# Substitutions in a nanobody against ribosomal silencing factor RsfS

Target, ribosomal silencing factor RsfS: MRDLAVAALEDAKGQDIQVIDLADRSSFADYMIIVSGTSTRQVKAMSDRLIDNVRAHGIRPLGVEGAREAEWILVDLADVVVHLMLPQTRAFYNLEKLWAAPPASRSLRA

Starting nanobody, numbered sequentially from its first residue: QVQLVESGGGLVQVGGSLRLSCVVSGSIFSNPIYGWYRQAPGKRREMVADILPQGFTIYAGSVKGRFTISRDNAKKTSYLQMNNVKPEDTGVYYCRLWDGGDYWGQGTQVTVSS

Here is the predicted structure of the unmutated complex.
Amino acid sequence: MRDLAVAALEDAKGQDIQVIDLADRSSFADYMIIVSGTSTRQVKAMSDRLIDNVRAHGIRPLGVEGAREAEWILVDLADVVVHLMLPQTRAFYNLEKLWAAPPASRSLRA
Amino acid sequence: QVQLVESGGGLVQVGGSLRLSCVVSGSIFSNPIYGWYRQAPGKRREMVADILPQGFTIYAGSVKGRFTISRDNAKKTSYLQMNNVKPEDTGVYYCRLWDGGDYWGQGTQVTVSS
Repeated sequence: MRDLAVAALEDAKGQDIQVIDLADRSSFADYMIIVSGTSTRQVKAMSDRLIDNVRAHGIRPLGVEGAREAEWILVDLADVVVHLMLPQTRAFYNLEKLWAAPPASRSLRA
Repeated sequence: QVQLVESGGGLVQVGGSLRLSCVVSGSIFSNPIYGWYRQAPGKRREMVADILPQGFTIYAGSVKGRFTISRDNAKKTSYLQMNNVKPEDTGVYYCRLWDGGDYWGQGTQVTVSS
């Protein structure tokens, strides 16, 4: 699933694709993927193409969140959760910092 | 300044239920990520649940199916519904707010009695 999702995002010209291993921090996914689109239109288009590509491989997304505004779309692929974001939205939330470190280490530093 | 205040902690019997609340005061951006963390005596603080602005939820494996995180954006409040509690759920529960900044509450004690 991870490699299929990354390939689909690359094919859709997604920018700055980053994969985060969720190992001990999530019961819903093994990985999160974060990718940037240059506009809300591209973010939506990338989301649609990702969904079409995984469906063509026999995989049905569990859910899609945020598609109306398309500043931050979340596509739930079960083992993988994909975040498609405008660059400014991505920089603001900085999800890589939030979830990259073990929760205990982040908590102690806070 | 931003402050997070937890409430709803206390003593609960094994198998019982408890609802925690976290009210945010002060100036925040309108779409934070809320989290709940817990720390048992002598142990490291661990993630319990996160809820994203879109409503997507993430749970620790030990609480999945028993706990539910939710949010009320109008009230700037996060909730943790704890069902079918176990002795290992005992600890201090902290709410967390992430909006590009990292904010923590003071904690509320939850004690599960057998």

All structures and effects described here are computed by a structure prediction model, and none has been confirmed by experiment.

## Q54I

Q54I, binder against the target: a predicted improvement on the running best. Gln54, in CDR2 of the binder, rests on the target's Glu65 and Trp72. Ile54 keeps both contacts and adds Gly66 and Leu74. A likely reason is that an apolar side chain suits the surface formed by Trp72 and Leu74 better than a polar amide does. The variant becomes the parent.

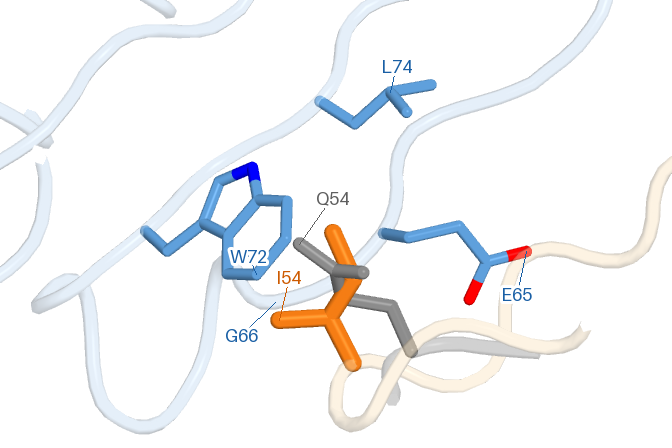
Close-up of Q54I, with the old side chain in gray, the new one in orange and the target's Glu65, Gly66, Trp72 and Leu74 in blue. The close-ups each come from a single predicted structure, whose polar contacts are dashed; the discussion ignores those that don't recur across predictions.

## L52K

L52K is predicted to weaken affinity for the target by a wide margin. In the parent, Leu52 of CDR2 sits against two target tryptophans, Trp72 and Trp99. The model gives no reliable placement for the variant, so the new contacts cannot be read. The probable problem is a positive charge where the parent has an apolar side chain facing aromatic rings. The parent is retained.

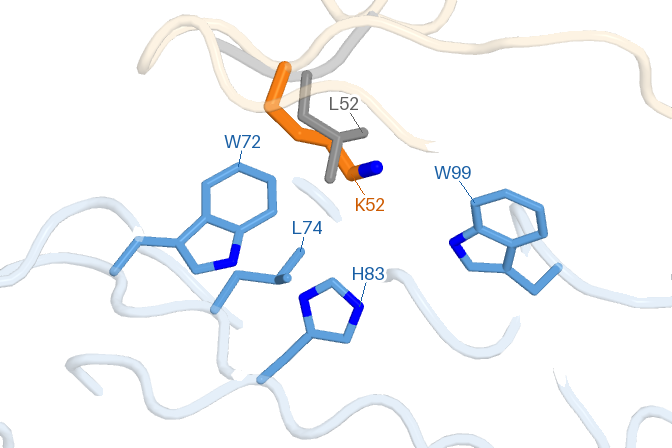
Close-up of L52K, with the target's Trp72, Leu74, His83 and Trp99.

## F29L and F56Y

In the F29L and F56Y variant, the binder's predicted hold on the target is about unchanged. Leu29, in CDR1, still meets the target's Phe92, as Phe29 does. In CDR2, Tyr56 keeps the contacts of Phe56 with the target's Glu65, Leu74 and Asp76 and adds a hydrogen bond to Asp76. The binder's Met47 also gains a contact with the target's Phe28. These additions bring no clear predicted benefit, and the two substitutions are not separated. Neither is carried forward.

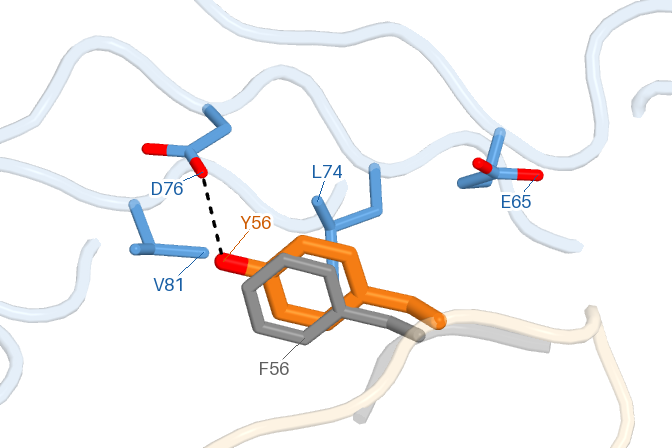
Close-up of F56Y, with the target's Glu65, Leu74, Asp76 and Val81.

## N31W and I33W

Variant N31W and I33W, scored against the target: a large predicted loss in affinity. Both positions are in CDR1. In the parent, the backbone of Asn31 hydrogen-bonds to the target's Tyr93, while the side chain of Ile33 touches Tyr93 and Leu98. The variant has no dependable modelled placement. Two bulky indoles may be too large for this part of the interface, though the pair does not show which one does the harm. The parent stands.

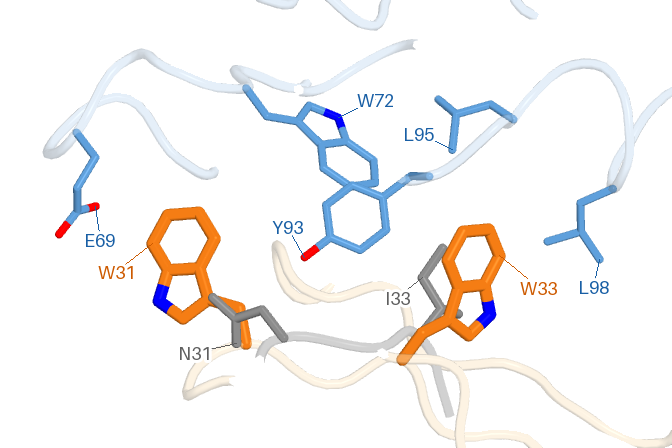
Close-up of N31W and I33W, with the target's Glu69, Trp72, Tyr93, Leu95 and Leu98.

## P53N

P53N leaves the predicted hold of the binder on the target looser than in the running best. Pro53, in CDR2, lies against the target's Trp72 and Tyr93. Asn53 keeps both contacts and gains a hydrogen bond to Tyr93, so the listed contacts do not explain the loss. The parent keeps its proline.

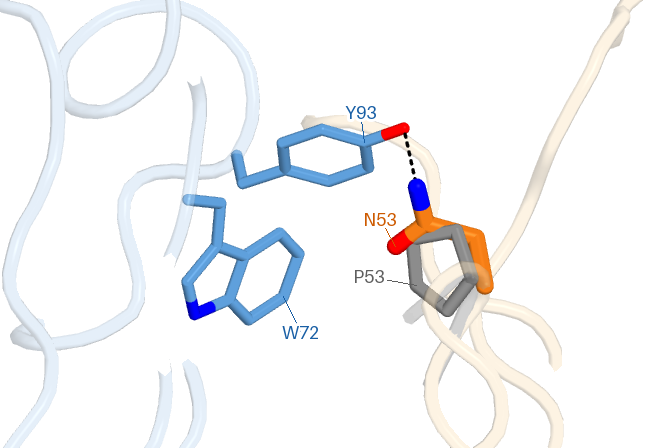
Close-up of P53N, with the target's Trp72 and Tyr93.

## F29Y and R96Q

F29Y and R96Q, binder against the target: no clear predicted change from the running best. Tyr29, in CDR1, loses the steady contact that Phe29 makes with the target's Phe92. In CDR3, Arg96 only grazes the target's Leu98 and Pro103, and Gln96 grazes Leu98 alone. Neither original side chain appears to contribute much here, although opposing effects within the pair cannot be excluded. The parent is unchanged.

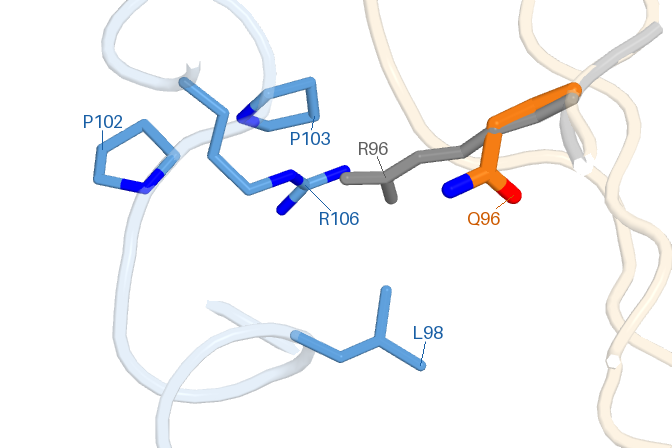
Close-up of R96Q, with the target's Leu98, Pro102, Pro103 and Arg106.

## P53G and D99G

P53G and D99G together are predicted to weaken affinity for the target severely. Pro53 of CDR2 covers the target's Trp72 and Tyr93, and Asp99 of CDR3 touches the target's Phe92. Glycine has no side chain with which to replace either set of contacts, a plausible reason for the loss. The model cannot place the variant reliably, and the shares of the two substitutions are unknown. The parent remains in place.

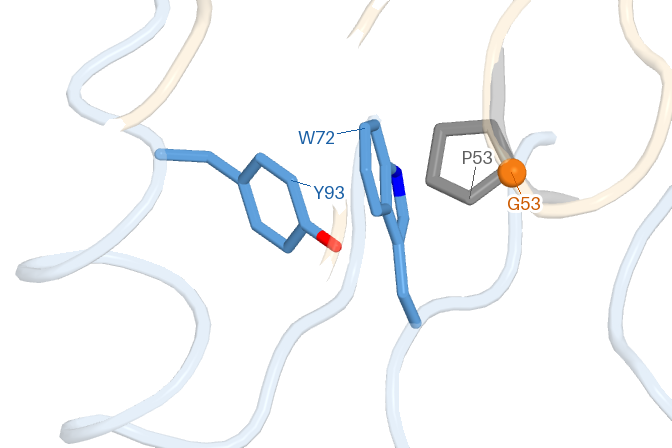
Close-up of P53G, with the variant laid onto the earlier design's pose and the target's Trp72 and Tyr93 drawn.

## I54Y and G55Y

In the I54Y and G55Y variant, the binder's predicted hold on the target is weaker. Ile54 touches the target's Glu65, Gly66, Trp72 and Leu74, but Tyr54 keeps only Gly66. The neighboring Gly55, also in CDR2, lightly meets Glu65, whereas Tyr55 finds no steady contact. The modelled pose moves, and the binder's Arg45 and Arg96 gain contacts with the target's Pro103 and the backbone of Leu98. Two large side chains side by side may fit poorly here. The parent keeps Ile54 and Gly55.

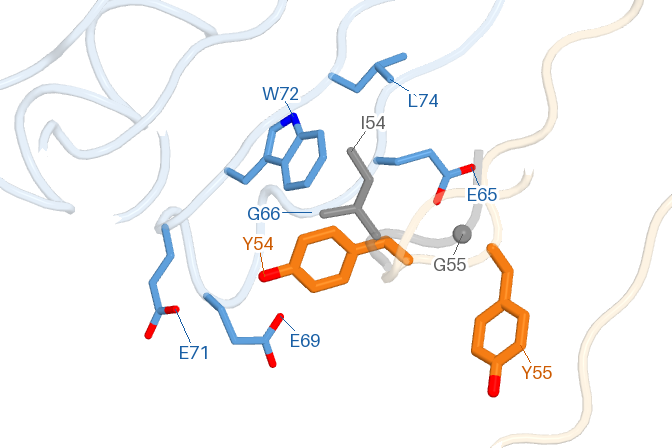
Close-up of I54Y and G55Y, with the target's Glu65, Gly66, Glu69, Glu71, Trp72 and Leu74.

## S30H and L52Y

Variant S30H and L52Y, scored against the target: a predicted gain in affinity. Ser30, in CDR1, has no steady contact, while His30 reaches the target's Phe92. In CDR2, Leu52 touches the target's Trp72 and Trp99. Tyr52 stays on Trp72, adds His83 and hydrogen-bonds to Trp99. The pose shifts, bringing the binder's Phe56 onto the target's Phe28 and taking Ile33 off Tyr93. Tyrosine's mix of aromatic ring and polar hydroxyl plausibly suits this patch, but the gain belongs to the pair. Both substitutions enter the parent.

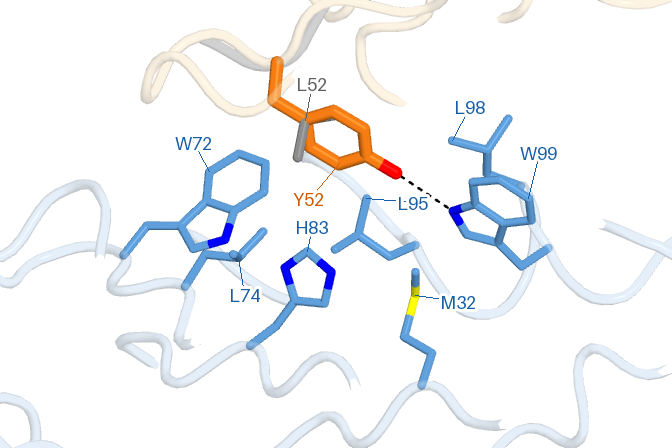
Close-up of L52Y, with the target's Met32, Trp72, Leu74, His83, Leu95, Leu98 and Trp99.

## Y52E

Y52E leaves the predicted hold of the binder on the target far looser than in the running best. Glu52 still touches the target's Trp72 but loses His83 and the hydrogen bond to Trp99. Elsewhere, the binder's Phe29 meets the target's Phe92, and Ile33 meets Tyr93 and Leu98. Those contacts do not make up for the change at position 52, where a negative charge probably replaces an aromatic ring poorly. The parent keeps Tyr52.

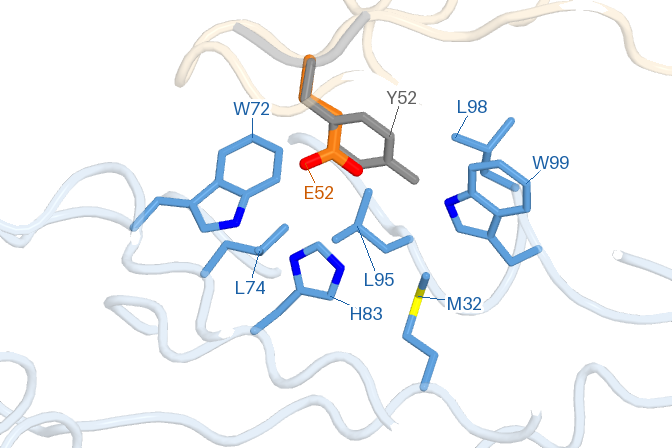
Close-up of Y52E, with the target's Met32, Trp72, Leu74, His83, Leu95, Leu98 and Trp99.

## Y52E and I54F

Y52E and I54F, binder against the target: a large predicted regression from the running best. Glu52 again holds only the target's Trp72. Phe54 also touches Trp72 but gives up the contacts of Ile54 with Glu65 and Leu74. The pose shifts, and the binder's His30 and Asp99 both leave the target's Phe92. Y52E alone already carries a large predicted loss, so this variant shows only that I54F does not rescue it. The parent is kept.

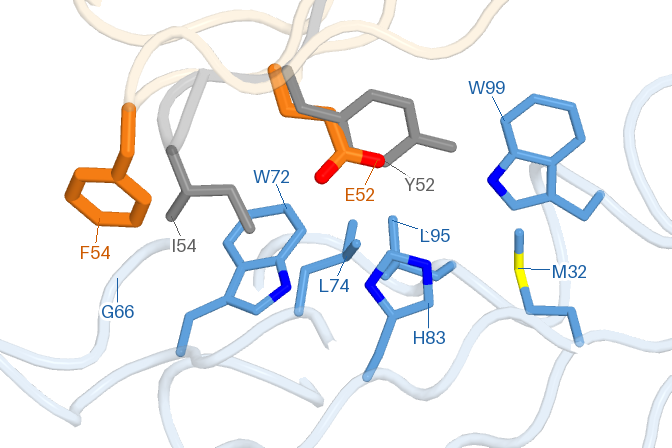
Close-up of Y52E and I54F, with the target's Met32, Gly66, Trp72, Leu74, His83, Leu95 and Trp99.

## F56S and R96G

F56S and R96G together are predicted to weaken affinity for the target sharply. Phe56, in CDR2, fits against the target's Phe28, Leu74 and Val81, while Arg96 in CDR3 makes only slight contact with Leu98. The variant has no trustworthy modelled placement. Serine is small and polar, so losing the large apolar ring is a likely contributor, but the effect of R96G is not isolated. The parent carries on as before.

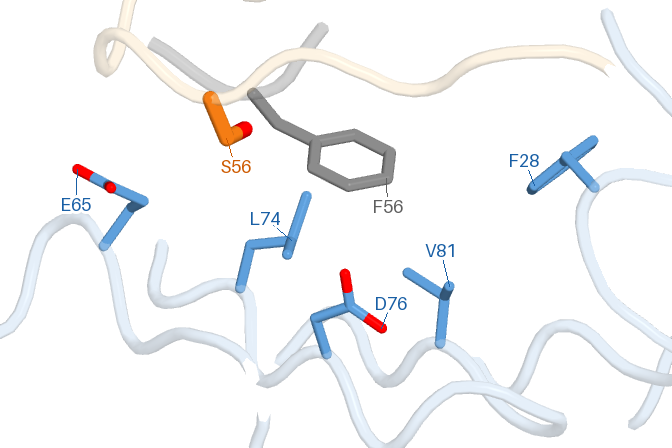
Close-up of F56S, with the target's Phe28, Glu65, Leu74, Asp76 and Val81.

## I54R

In the I54R variant, the binder's predicted hold on the target is much weaker. Ile54 touches the target's Glu65, Trp72 and Leu74, and Arg54 gives up all three for Glu69. The pose shifts as well, with Asp99 leaving the target's Phe92 and Phe56 leaving Phe28. Proximity to an oppositely charged glutamate evidently does not compensate in the model, probably because the apolar contact is lost. Ile54 stays in the parent.

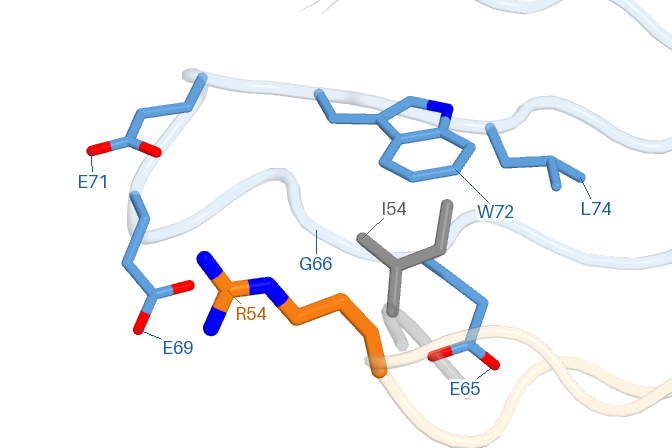
Close-up of I54R, with the target's Glu65, Gly66, Glu69, Glu71, Trp72 and Leu74.

## D50M and R96W

Variant D50M and R96W, scored against the target: a predicted gain in affinity. Asp50, in CDR2, lightly meets the target's Trp99, and Met50 makes fuller contact with it. In CDR3, Arg96 grazes the target's Leu98, while Trp96 settles against Leu98 and Pro103. The binder's Asp102 also forms a salt bridge with the target's Arg106, which Trp98 now touches too. Replacing two charged side chains with larger apolar surface plausibly suits these neighbors, though the pair shares the credit. Both substitutions pass into the parent.

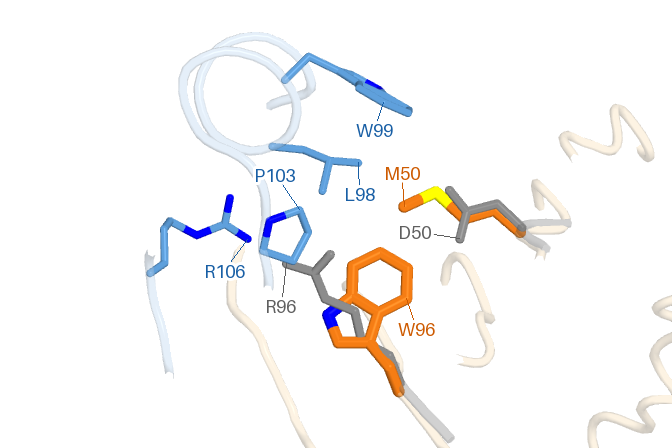
Close-up of D50M and R96W, with the target's Leu98, Trp99, Pro103 and Arg106.

## H30S and W98Y

H30S and W98Y leave the predicted hold of the binder on the target looser than in the running best. Ser30 has only a faint contact with the target's Phe92, which His30 meets fully. In CDR3, the Trp98 side chain hydrogen-bonds to the backbone of the target's Tyr93 and touches Lys97, Leu98 and Arg106. Tyr98 instead hydrogen-bonds to the backbone of Asn94 and Leu98 and touches only Leu98. The smaller ring covers less of the target, a possible reason for the loss, but H30S may also contribute. The parent is not replaced.

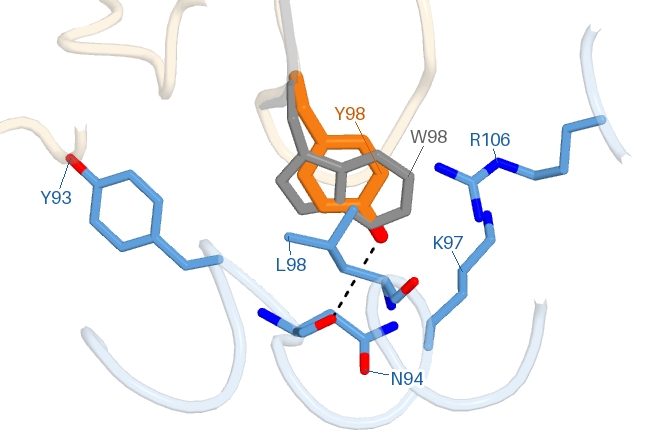
Close-up of W98Y, with the target's Tyr93, Asn94, Lys97, Leu98 and Arg106.

## Y52K and I58L

Y52K and I58L, binder against the target: a large predicted regression from the running best. Tyr52 touches the target's Trp72, Leu74 and His83 and hydrogen-bonds to Trp99. Ile58, also in CDR2, meets Phe28 and Trp99. The model offers no reliable placement for the variant. A charged side chain at position 52 is the likelier problem, given the losses with L52K and Y52E, but I58L is never tested alone. The parent holds.

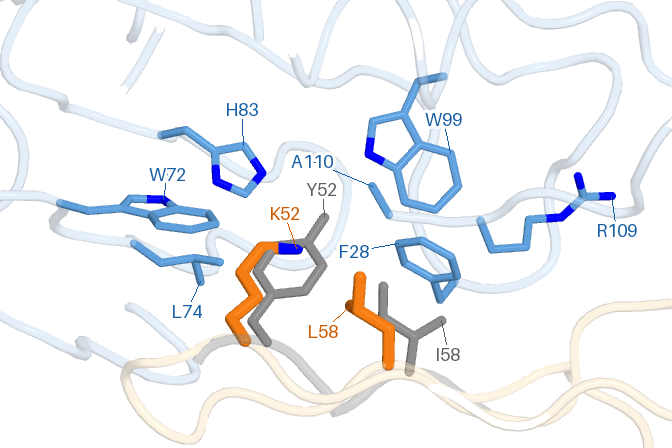
Close-up of Y52K and I58L, with the target's Phe28, Trp72, Leu74, His83, Trp99, Arg109 and Ala110.

## H30M and Y52V

H30M and Y52V together are predicted to weaken affinity for the target greatly. Met30 has no steady contact in place of the one between His30 and the target's Phe92. Val52 keeps Trp72 but loses Leu74, His83 and the hydrogen bond to Trp99. Valine is smaller than tyrosine and has no polar group, which may explain part of the loss. The substitutions are not separated, and the parent retains both original residues.

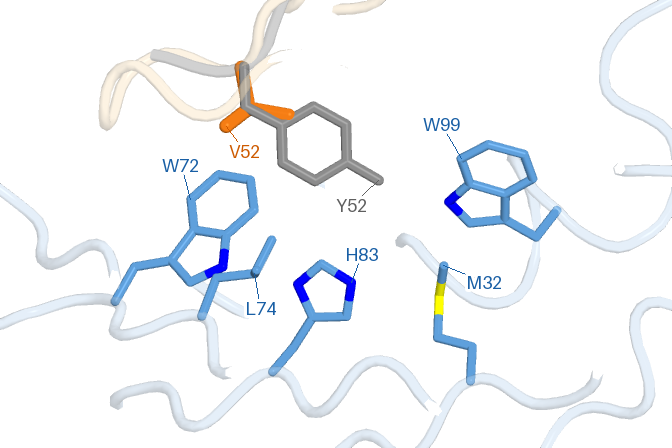
Close-up of Y52V, with the target's Met32, Trp72, Leu74, His83 and Trp99.

## H30I and P53F

In the H30I and P53F variant, the binder's predicted hold on the target is far weaker. Ile30 has only slight contact with the target's Phe92 and Tyr93. Phe53 loses Trp72 and merely brushes Tyr93, where Pro53 meets both. The binder's Phe29 gains Phe92, but Phe56 loses Phe28. The larger ring at position 53 may not fit as the compact proline does, although H30I could share the blame. The parent is preserved.

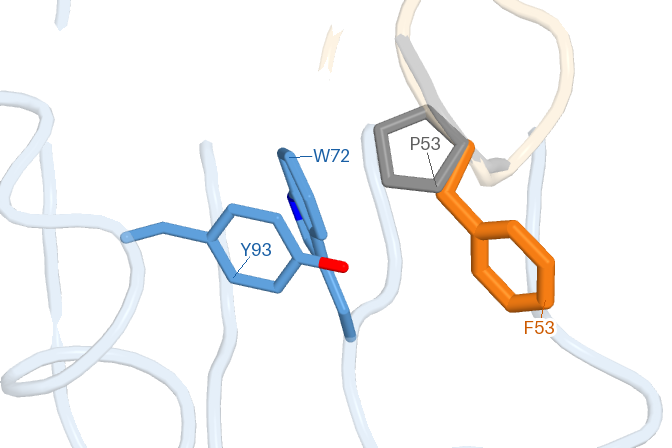
Close-up of P53F, with the target's Trp72 and Tyr93.

## F56I and G100I

Variant F56I and G100I, scored against the target: a large predicted loss in affinity. Phe56 touches the target's Phe28, Leu74 and Asp76, whereas Ile56 touches Glu65 and Leu74. In CDR3, Gly100 lies lightly against Phe92, Tyr93 and Lys97, and Ile100 has no steady contact. The binder's Tyr52 also loses its hydrogen bond to Trp99. Loss of the aromatic ring at position 56 may matter, but G100I is an equally open explanation. The parent is again retained.

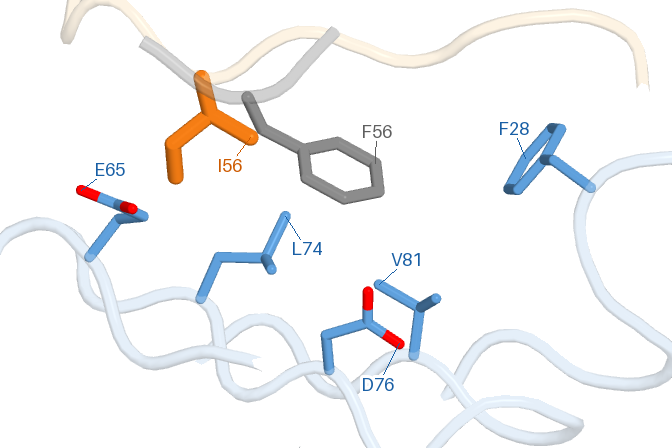
Close-up of F56I, with the target's Phe28, Glu65, Leu74, Asp76 and Val81.

## The final design

The best design is the parent that carries S30H, D50M, L52Y, Q54I and R96W. It is predicted to bind far better than the starting nanobody, and its modelled interface is confident.

Final nanobody: QVQLVESGGGLVQVGGSLRLSCVVSGSIFHNPIYGWYRQAPGKRREMVAMIYPIGFTIYAGSVKGRFTISRDNAKKTSYLQMNNVKPEDTGVYYCWLWDGGDYWGQGTQVTVSS

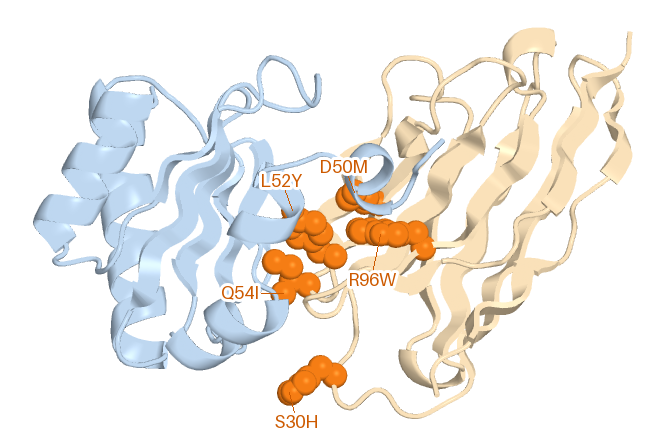
The whole final complex, with the target in pale blue, the binder in pale orange and the side chains that differ from the start as orange spheres.

## What this target wants from a binder

The predictions favor a CDR2 that presents apolar and aromatic side chains to the target's Trp72, Leu74 and Trp99. Position 52 favors tyrosine, which combines ring contact with a hydrogen bond to Trp99. Glutamate alone is strongly unfavorable there, and lysine is too when it replaces the original leucine. Position 54 favors isoleucine: it improves on glutamine, arginine is far worse, and tyrosine is worse when paired with G55Y.

Proline is the best residue tried at position 53. Asparagine alone is worse for reasons the contacts do not show, and glycine and phenylalanine appear only in poorer pairs. Position 56 seems to need an aromatic ring, since tyrosine is tolerated while serine and isoleucine occur in much weaker variants, each with a second substitution. Methionine at position 50 is favored only as part of a pair.

In CDR3, the predictions favor broad aromatic side chains at positions 96 and 98, against the target's Leu98, Pro103 and Arg106, with Asp102 placed to pair with Arg106. The evidence for both tryptophans comes from paired substitutions. In CDR1, histidine at position 30 is favored for its contact with the target's Phe92, again only from pairs. Position 29 looks tolerant, while tryptophan at both 31 and 33 is best avoided.

Overall, the predictions advise against placing charge at positions 52 and 54, and against assuming that an added contact or hydrogen bond will improve the binder.